# Editing a nanobody against small nuclear ribonucleoprotein F

Small nuclear ribonucleoprotein F is one of the Sm proteins that form a ring around spliceosomal RNAs. The site in this design run lay mostly on its beta strands, where hydrophobic side chains sit among polar and charged ones. The binder was a 126-residue nanobody.

Target sequence: MSAGMPINPKPFLNGLTGKPVLVKLKWGQEYKGFLVSVDGYMNMQLANTEEVIEGSVTGNLGEVLIRCNNVLYIKGMEDDDEEGEMRD

Starting nanobody: EVQLVESGGGLVQPGGSLRLSCAASGRTDSIGGMAWFRQAPGQEREFVAGIDLLIDISLYADSVRGRFTNSRDNSKNTLYLQMNSLRAEDTAVYYCAAQDRRRPHFSTNRNAFDYWGQGTLVTVSS

Modelled complex:
């Protein structure tokens, strides 16, 4: 529910596995890393994860479990693309 | 206000096994995640194994995956680390650590952990 995506998220999230992603939380933090896995509740595991707050890298977090209820949205970072739309 | 006490360290031969325990006390309802870290002489403290208690998902460092298993006793706020197939490079002081549940994520980075135990020494000697 709180994973935050308006489309059917399962095929979309499966397509992002193994790829660089940005995850935005409801409270303003962003996480950039590689999507390792997604469970049935849409909790996400990221690797090589940086925390970004207000455009500034605030820390390297290593491996991170992001709880679905905190997520505003997720998007791919494979190229220099804009909001809301993911490319393969 | 959260105390973590490790136990179970000792001397063991390569290929042997040990089980570490970490008992949490105090404000244990404020804990959102728990983990084991280790530090060998001259090295930085590194993540070994952990669990996000809010979603019940465990993570393991690649170096221990398949050999170490964390588990917990829900009634006792105790985290265990079963260490099998021990190697000389597993020799380290092992620390239990906990993250406050107000953090919006579980991270394997040591700087994300709010509470630390005093450590227990594991020596694997051939």
């Amino acid at each position: 529910m709180s994973a935050g995506m308006p489309i059917n998220p399962k095929p979309f999230l499966n397509g992002l596995t193994g790829k660089p992603v940005l995850v935005k939380l409801k409270w303003g933090q962003e996480y950039k890393g590689f999507l390792v896995s997604v469970d049935g509740y849409m909790n996400m595991q990221l690797a090589n994860t940086e925390e970004v707050i207000e455009g500034s890298v605030t820390g390297n977090l290593g491996e991170v479990l992001i709880r679905c209820n905190n997520v505003l949205y997720i998007k791919g970072m494979e190229d220099d693309d804009e909001e809301g739309e993911m490319r393969d | 206000e959260v105390q973590l006490v490790e136990s179970g360290g000792g001397l063991v031969q390569p290929g042997g096994s040990l089980r570490l325990s970490c008992a949490a006390s105090g404000r244990t309802d404020s804990i959102g995640g728990m983990a084991w870290f280790r530090q060998a002489p001259g090295q930085e403290r590194e993540f070994v194994a952990g669990i996000d208690l809010l979603i019940d998902i465990s993570l393991y460092a690649d170096s221990v995956r398949g050999r170490f298993t964390n588990s917990r006793d829900n009634s006792k706020n105790t985290l265990y680390l079963q260490m099998n197939s021990l190697r000389a490079e597993d020799t380290a002081v092992y620390y239990c650590a906990a993250q406050d549940r107000r953090r919006p994520h579980f991270s394997t980075n040591r700087n994300a952990f709010d509470y630390w135990g005093q450590g227990t020494l594991v020596t694997v000697s051939s």

No experiments stand behind this account: the structures and binding outcomes are all predictions. Residues are numbered sequentially along each chain, not by an antibody scheme.

At the start, the nanobody's CDR3 ran alongside target residues N60 to R67, held largely by backbone hydrogen bonds. Its CDR2 laid leucines and isoleucines over target N43, Q45, E63, L65 and R67, while binder D52 formed a salt bridge with R67. Every edit was made in the nanobody and compared with the current lead, the best design up to that point.

## L59Y

The predicted effect of L59Y on affinity was severely detrimental. The original CDR2 leucine rested against target Q45, E63 and L65. Tyrosine is longer and more rigid, and may not have fitted there, but the mutant could not be placed reliably enough to check.

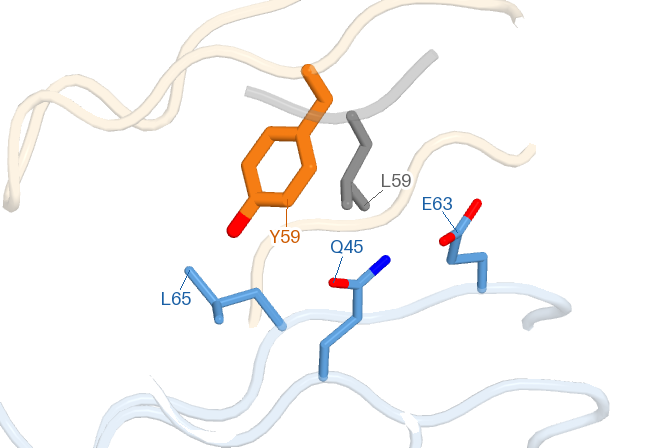
L59Y near target Q45, E63 and L65, with the old side chain in gray, the new one in orange and target residues in blue. Each close-up shows one of several predicted models, with close polar atoms joined by dashes; the text follows the consensus of the predictions, so the two can differ.

## T108Y

The predicted effect of T108Y was weaker binding. This CDR3 threonine hydrogen-bonded to the backbone of target E63 through both its main chain and its side chain. Tyrosine kept the main-chain bond and reached target Q45 and V64, but lost the side-chain bond to E63. Neighbouring contacts shifted too, with binder F106 no longer packing against target L65, so the ring probably disturbed more than it added.

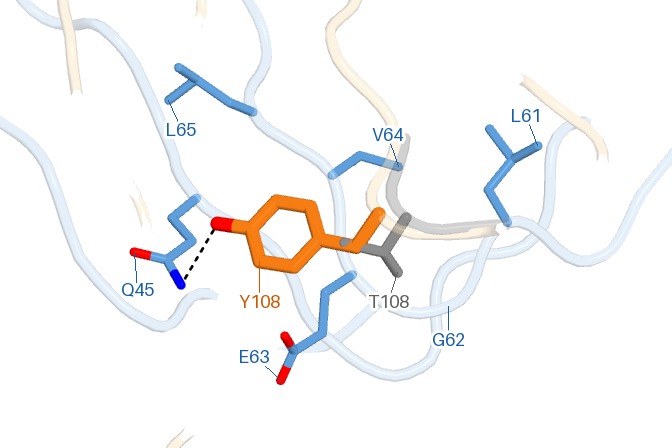
T108Y beside target Q45 and the stretch from L61 to L65.

## G32L

Once G32L was introduced, the nanobody was predicted to be a much weaker binder. Glycine and leucine at this CDR1 position both only grazed target R67. The losses came in CDR3, where R103, P104 and H105 gave up contacts with target R67, L25 and L61, respectively. Glycine may have provided room or backbone freedom that the neighbouring loop needed.

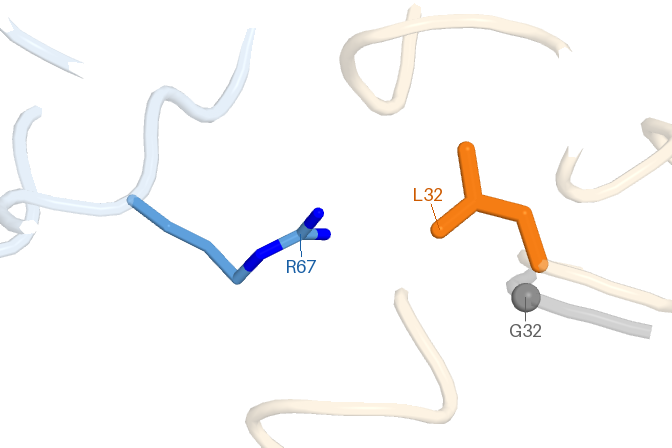
G32L and target R67.

## F106L

In the F106L mutant, predicted recognition of the target was poorer. The CDR3 backbone still paired with target L65, but leucine no longer lay against that residue as phenylalanine had. Binder I55 and H105 picked up hydrophobic contacts, which apparently could not replace the broad aromatic ring.

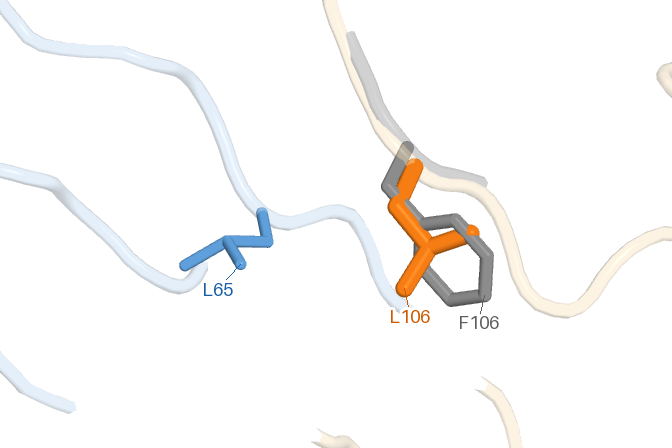
F106L next to target L65.

## I55F

With I55F, the modelled nanobody appeared to bind far less tightly. The CDR2 isoleucine had nestled against target N43 and R67, near the salt bridge. Phenylalanine might have crowded that spot, though no trustworthy binding arrangement emerged to show it.

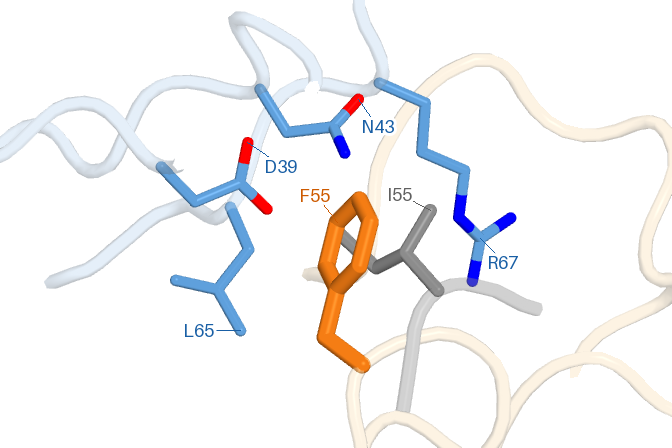
I55F among target D39, N43, L65 and R67.

## L59S

Under L59S, predicted affinity went down. Serine made no lasting contact where leucine had touched target Q45, E63 and L65. Binder D52 and I55 gained contact with L65, while F106 stopped packing against it. A small polar side chain seemed unable to fill the space, so shrinking this position carried a cost too.

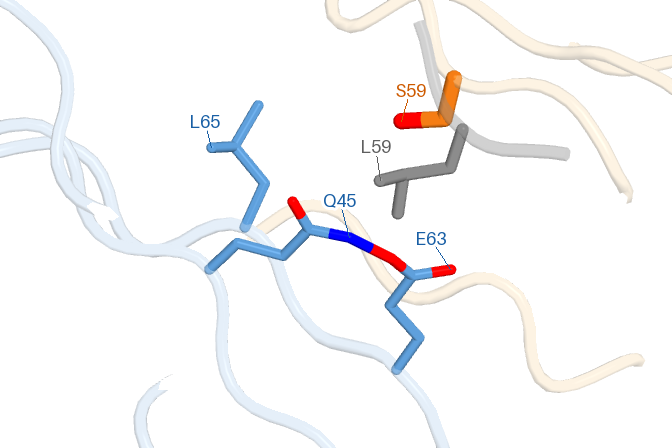
L59S with target Q45, E63 and L65.

## L59R

The computed effect of L59R on affinity was strongly detrimental. Arginine hydrogen-bonded to target Q45 but abandoned leucine's contacts with E63 and L65, and binder F106 again lost its packing with L65. Although E63 is acidic, no salt bridge formed. The new polar bond was probably a poor trade for a snug hydrophobic fit.

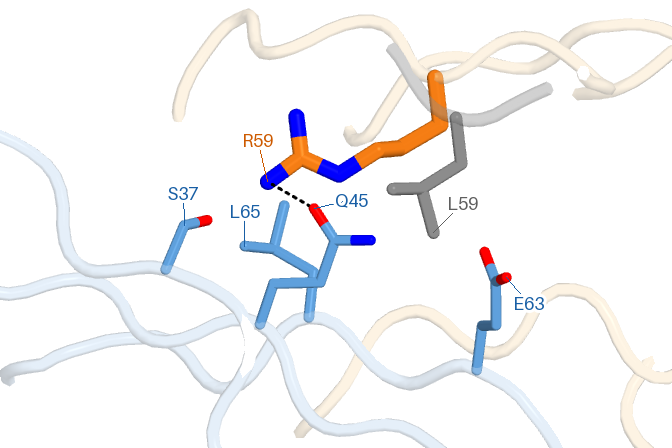
L59R near target S37, Q45, E63 and L65.

## P104H

P104H was expected to make binding neither stronger nor weaker. The CDR3 proline touched target L25, whereas histidine leaned on target W27 and hydrogen-bonded to it. The backbone bond to target N70 survived, suggesting that one side-chain contact had simply replaced another of similar value.

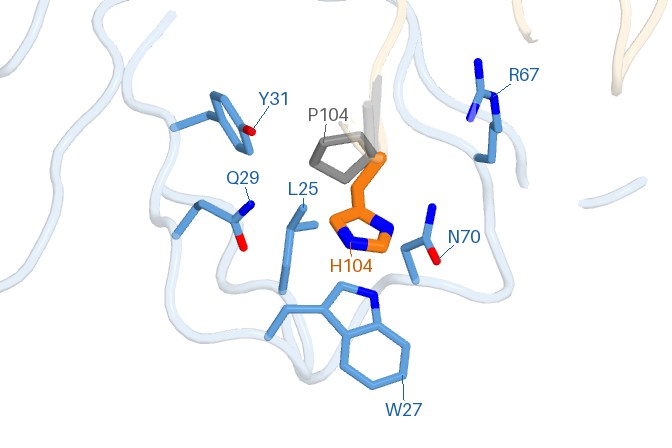
P104H surrounded by target L25, W27, Q29, Y31, R67 and N70.

## T108N

Once T108N was introduced, the modelled nanobody bound about as well as the current lead. Asparagine reproduced threonine's contacts with target E63, including the side-chain bond to its backbone that tyrosine had lost. A small polar residue seemed to be what mattered. With no gain, the lead kept threonine.

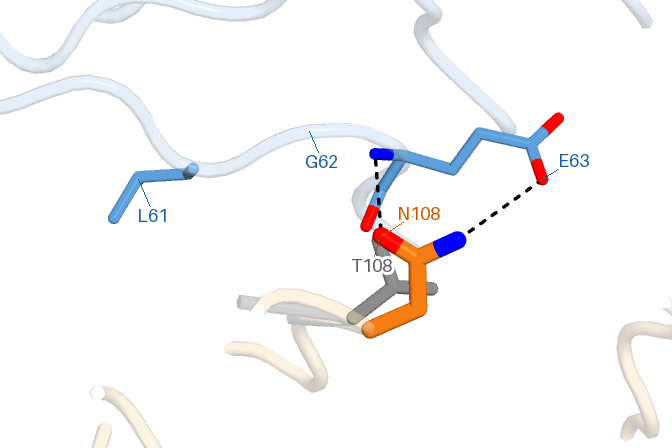
T108N alongside target L61, G62 and E63.

## L54V

In the L54V mutant, predicted recognition was intact. Valine lay against target R67 just as the CDR2 leucine had. Arginine has a hydrocarbon stem behind its charged tip, and either side chain could plausibly cover it. The starting design remained the lead.

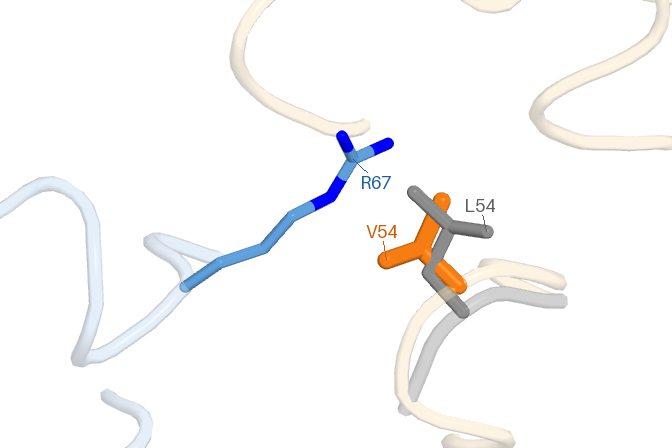
L54V against target R67.

## I57W

With I57W, the nanobody appeared in the model to bind more tightly. The CDR2 isoleucine had touched only target L65. Tryptophan kept that contact and spread across target V38, D39, N43 and Q45. Its flat indole can lie against both hydrophobic and polar groups, and here it probably covered surface that had gone unused. This mutant became the current lead.

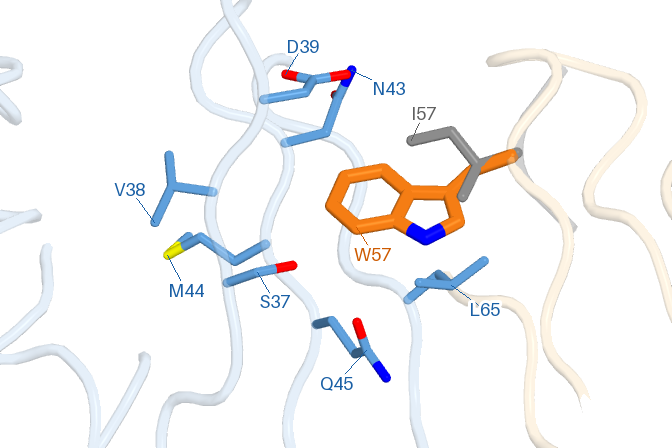
I57W with target S37, V38, D39, N43, M44, Q45 and L65.

## S107L

Under S107L, computed affinity fell sharply. The CDR3 serine had hydrogen-bonded to the backbone of target L61. Leucine made hydrophobic contact with L61 and V64 instead, but its neighbours suffered: binder T108 lost its main-chain bond to target E63, and N109 lost its bond to target N60. The serine probably held this stretch in position for backbone pairing.

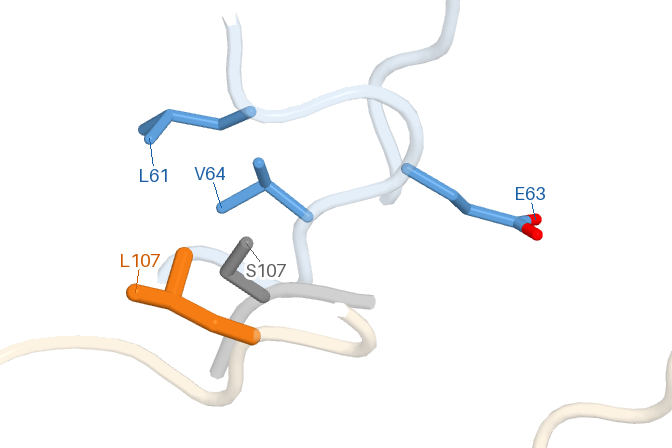
S107L beside target L61, E63 and V64.

## P104L

No real effect on affinity was expected from P104L. Leucine retained proline's contact with target L25, added W27 and preserved the backbone bond to N70. As with histidine, reaching W27 brought no benefit, so this position seemed tolerant of quite different side chains. Proline stayed.

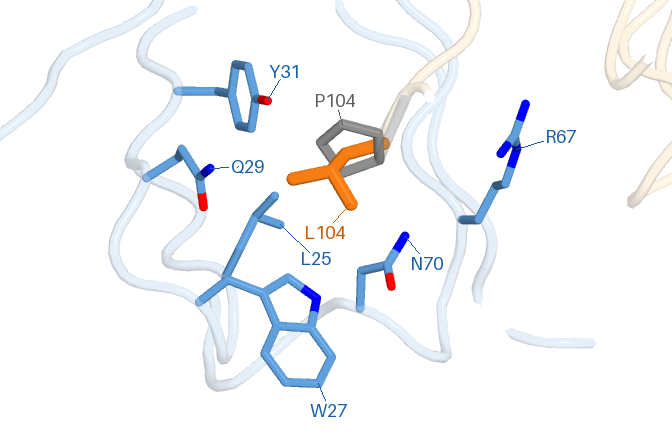
P104L among target L25, W27, Q29, Y31, R67 and N70.

## A112Y

The predicted effect of A112Y was stronger binding. Alanine at this CDR3 position had no consistent contact with the target, while tyrosine reached target L61. Covering more of that leucine without giving up other contacts was the probable benefit. The edit joined I57W in the current lead.

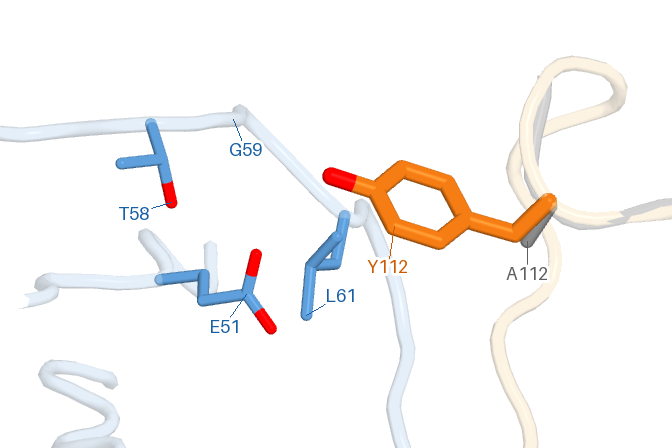
A112Y near target E51, T58, G59 and L61.

## L59F

Once L59F was introduced, the nanobody was predicted to become a far weaker binder. Phenylalanine touched target Q45, E63 and L65, just as leucine had. Around it, however, binder W57, F106 and T108 lost their packing with target V38, L65 and E63, respectively. The ring seemed to have displaced its neighbours, which suggests that tyrosine's hydroxyl was not the only problem with L59Y.

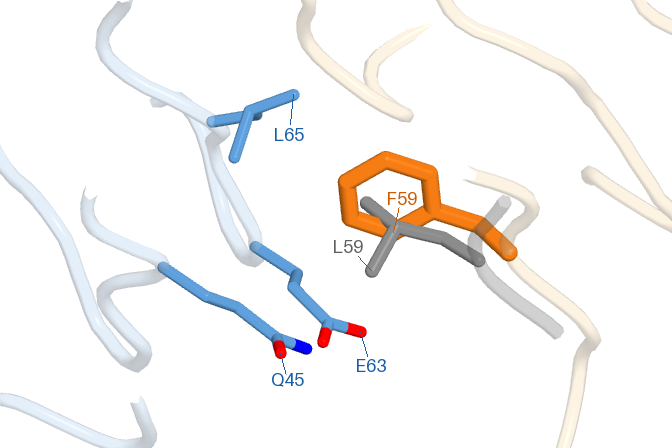
L59F against target Q45, E63 and L65.

## H105V

In the H105V mutant, predicted recognition of the target was better. The CDR3 histidine had hydrogen-bonded to target Y31 and touched Y31, L61 and V64. Valine kept only the nonpolar contacts with Y31 and V64, while binder P104 shifted from target L25 to Q29.

The contacts alone did not explain the gain. Valine may have suited these hydrophobic surroundings better than a polar ring, and its branched shape favors an extended backbone. It was carried into the current lead alongside I57W and A112Y.

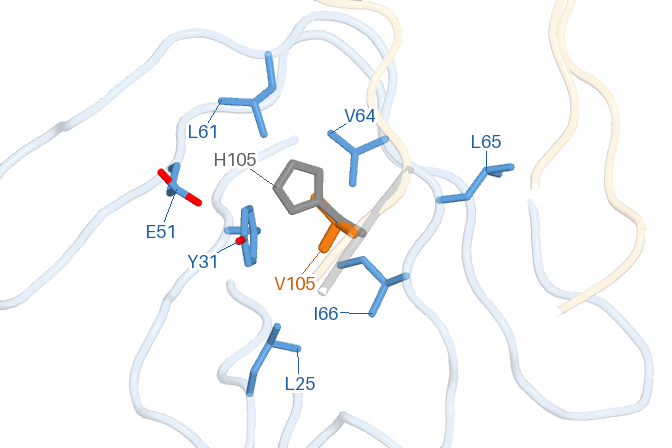
H105V with target L25, Y31, E51, L61, V64, L65 and I66.

## L59F with V105 in place

With L59F on this updated lead, modelled binding again appeared far weaker. Leucine now touched target Q45 and L65, and phenylalanine retained only L65. That small change hardly accounted for so large a drop, but the repeated result suggested a poor fit for the ring in either background.

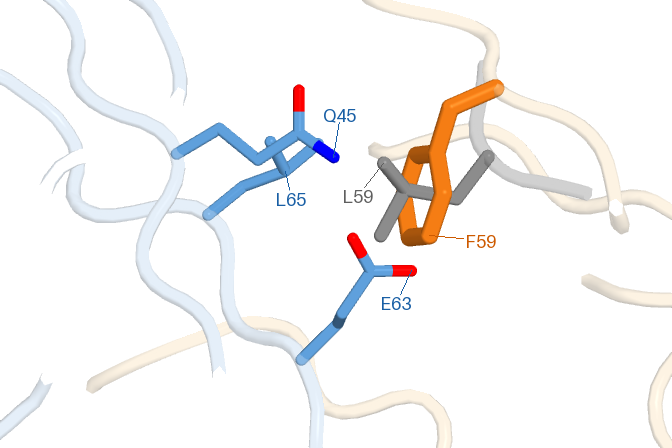
L59F near target Q45, E63 and L65.

## Y112L

Under Y112L, predicted affinity held steady. Leucine contacted target L61 as tyrosine had. The earlier gain over alanine therefore probably came from hydrophobic reach, with no special need for a ring or a hydroxyl. The lead kept tyrosine.

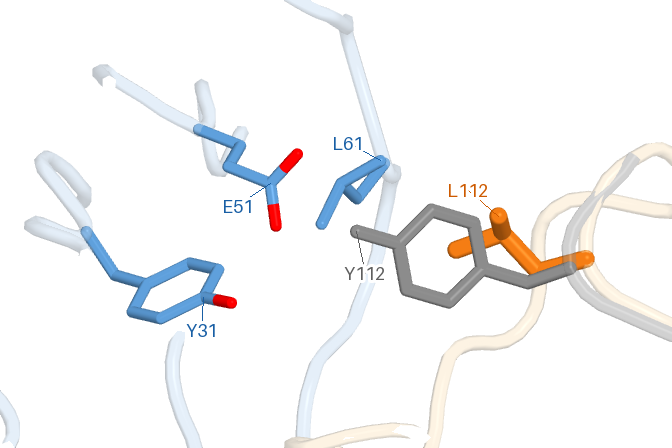
Y112L near target Y31, E51 and L61.

## The final design

The best design carried I57W, A112Y and H105V. It was predicted to bind far better than the starting nanobody, and its interface was modelled with confidence.

Final sequence: EVQLVESGGGLVQPGGSLRLSCAASGRTDSIGGMAWFRQAPGQEREFVAGIDLLIDWSLYADSVRGRFTNSRDNSKNTLYLQMNSLRAEDTAVYYCAAQDRRRPVFSTNRNYFDYWGQGTLVTVSS

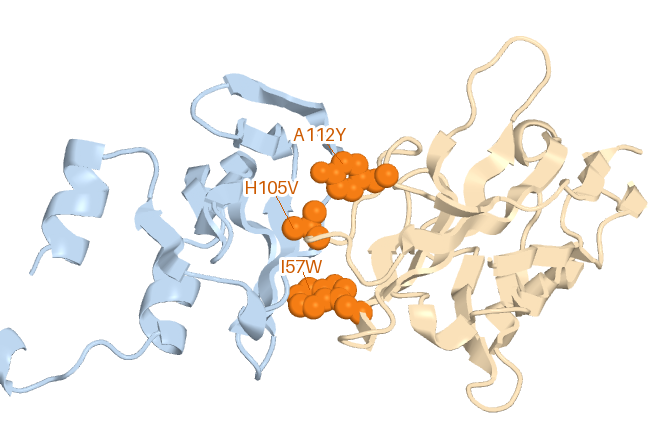
The whole final complex, with the target in pale blue, the nanobody in pale orange and the side chains that differ from the start as orange spheres.

## What this target wants from a binder

The predictions favor a CDR3 that pairs with the target's backbone from N60 to L65. Small polar side chains support that pairing: serine at binder position 107, and threonine or asparagine at 108. Around them, the preferred residues are hydrophobic, with valine at 105 against target Y31 and V64, phenylalanine at 106 against L65, and tyrosine or leucine at 112 against L61.

In CDR2, the predictions favor tryptophan at 57, spread over target S37 to D39, N43, Q45 and L65. Leucine at 59 and isoleucine at 55 are best kept. Binder position 54 accepts leucine or valine against target R67, and 104 accepts proline, histidine or leucine. The salt bridge from binder D52 to R67 persisted into the final design, though D52 was never edited.

The changes to avoid are aromatic rings at binder positions 55 and 59, serine or arginine at 59, leucine in place of F106, and bulk at 32, 107 or 108. Larger side chains were predicted to help where they reached additional target surface and left the backbone hydrogen bonds and neighbouring packing undisturbed.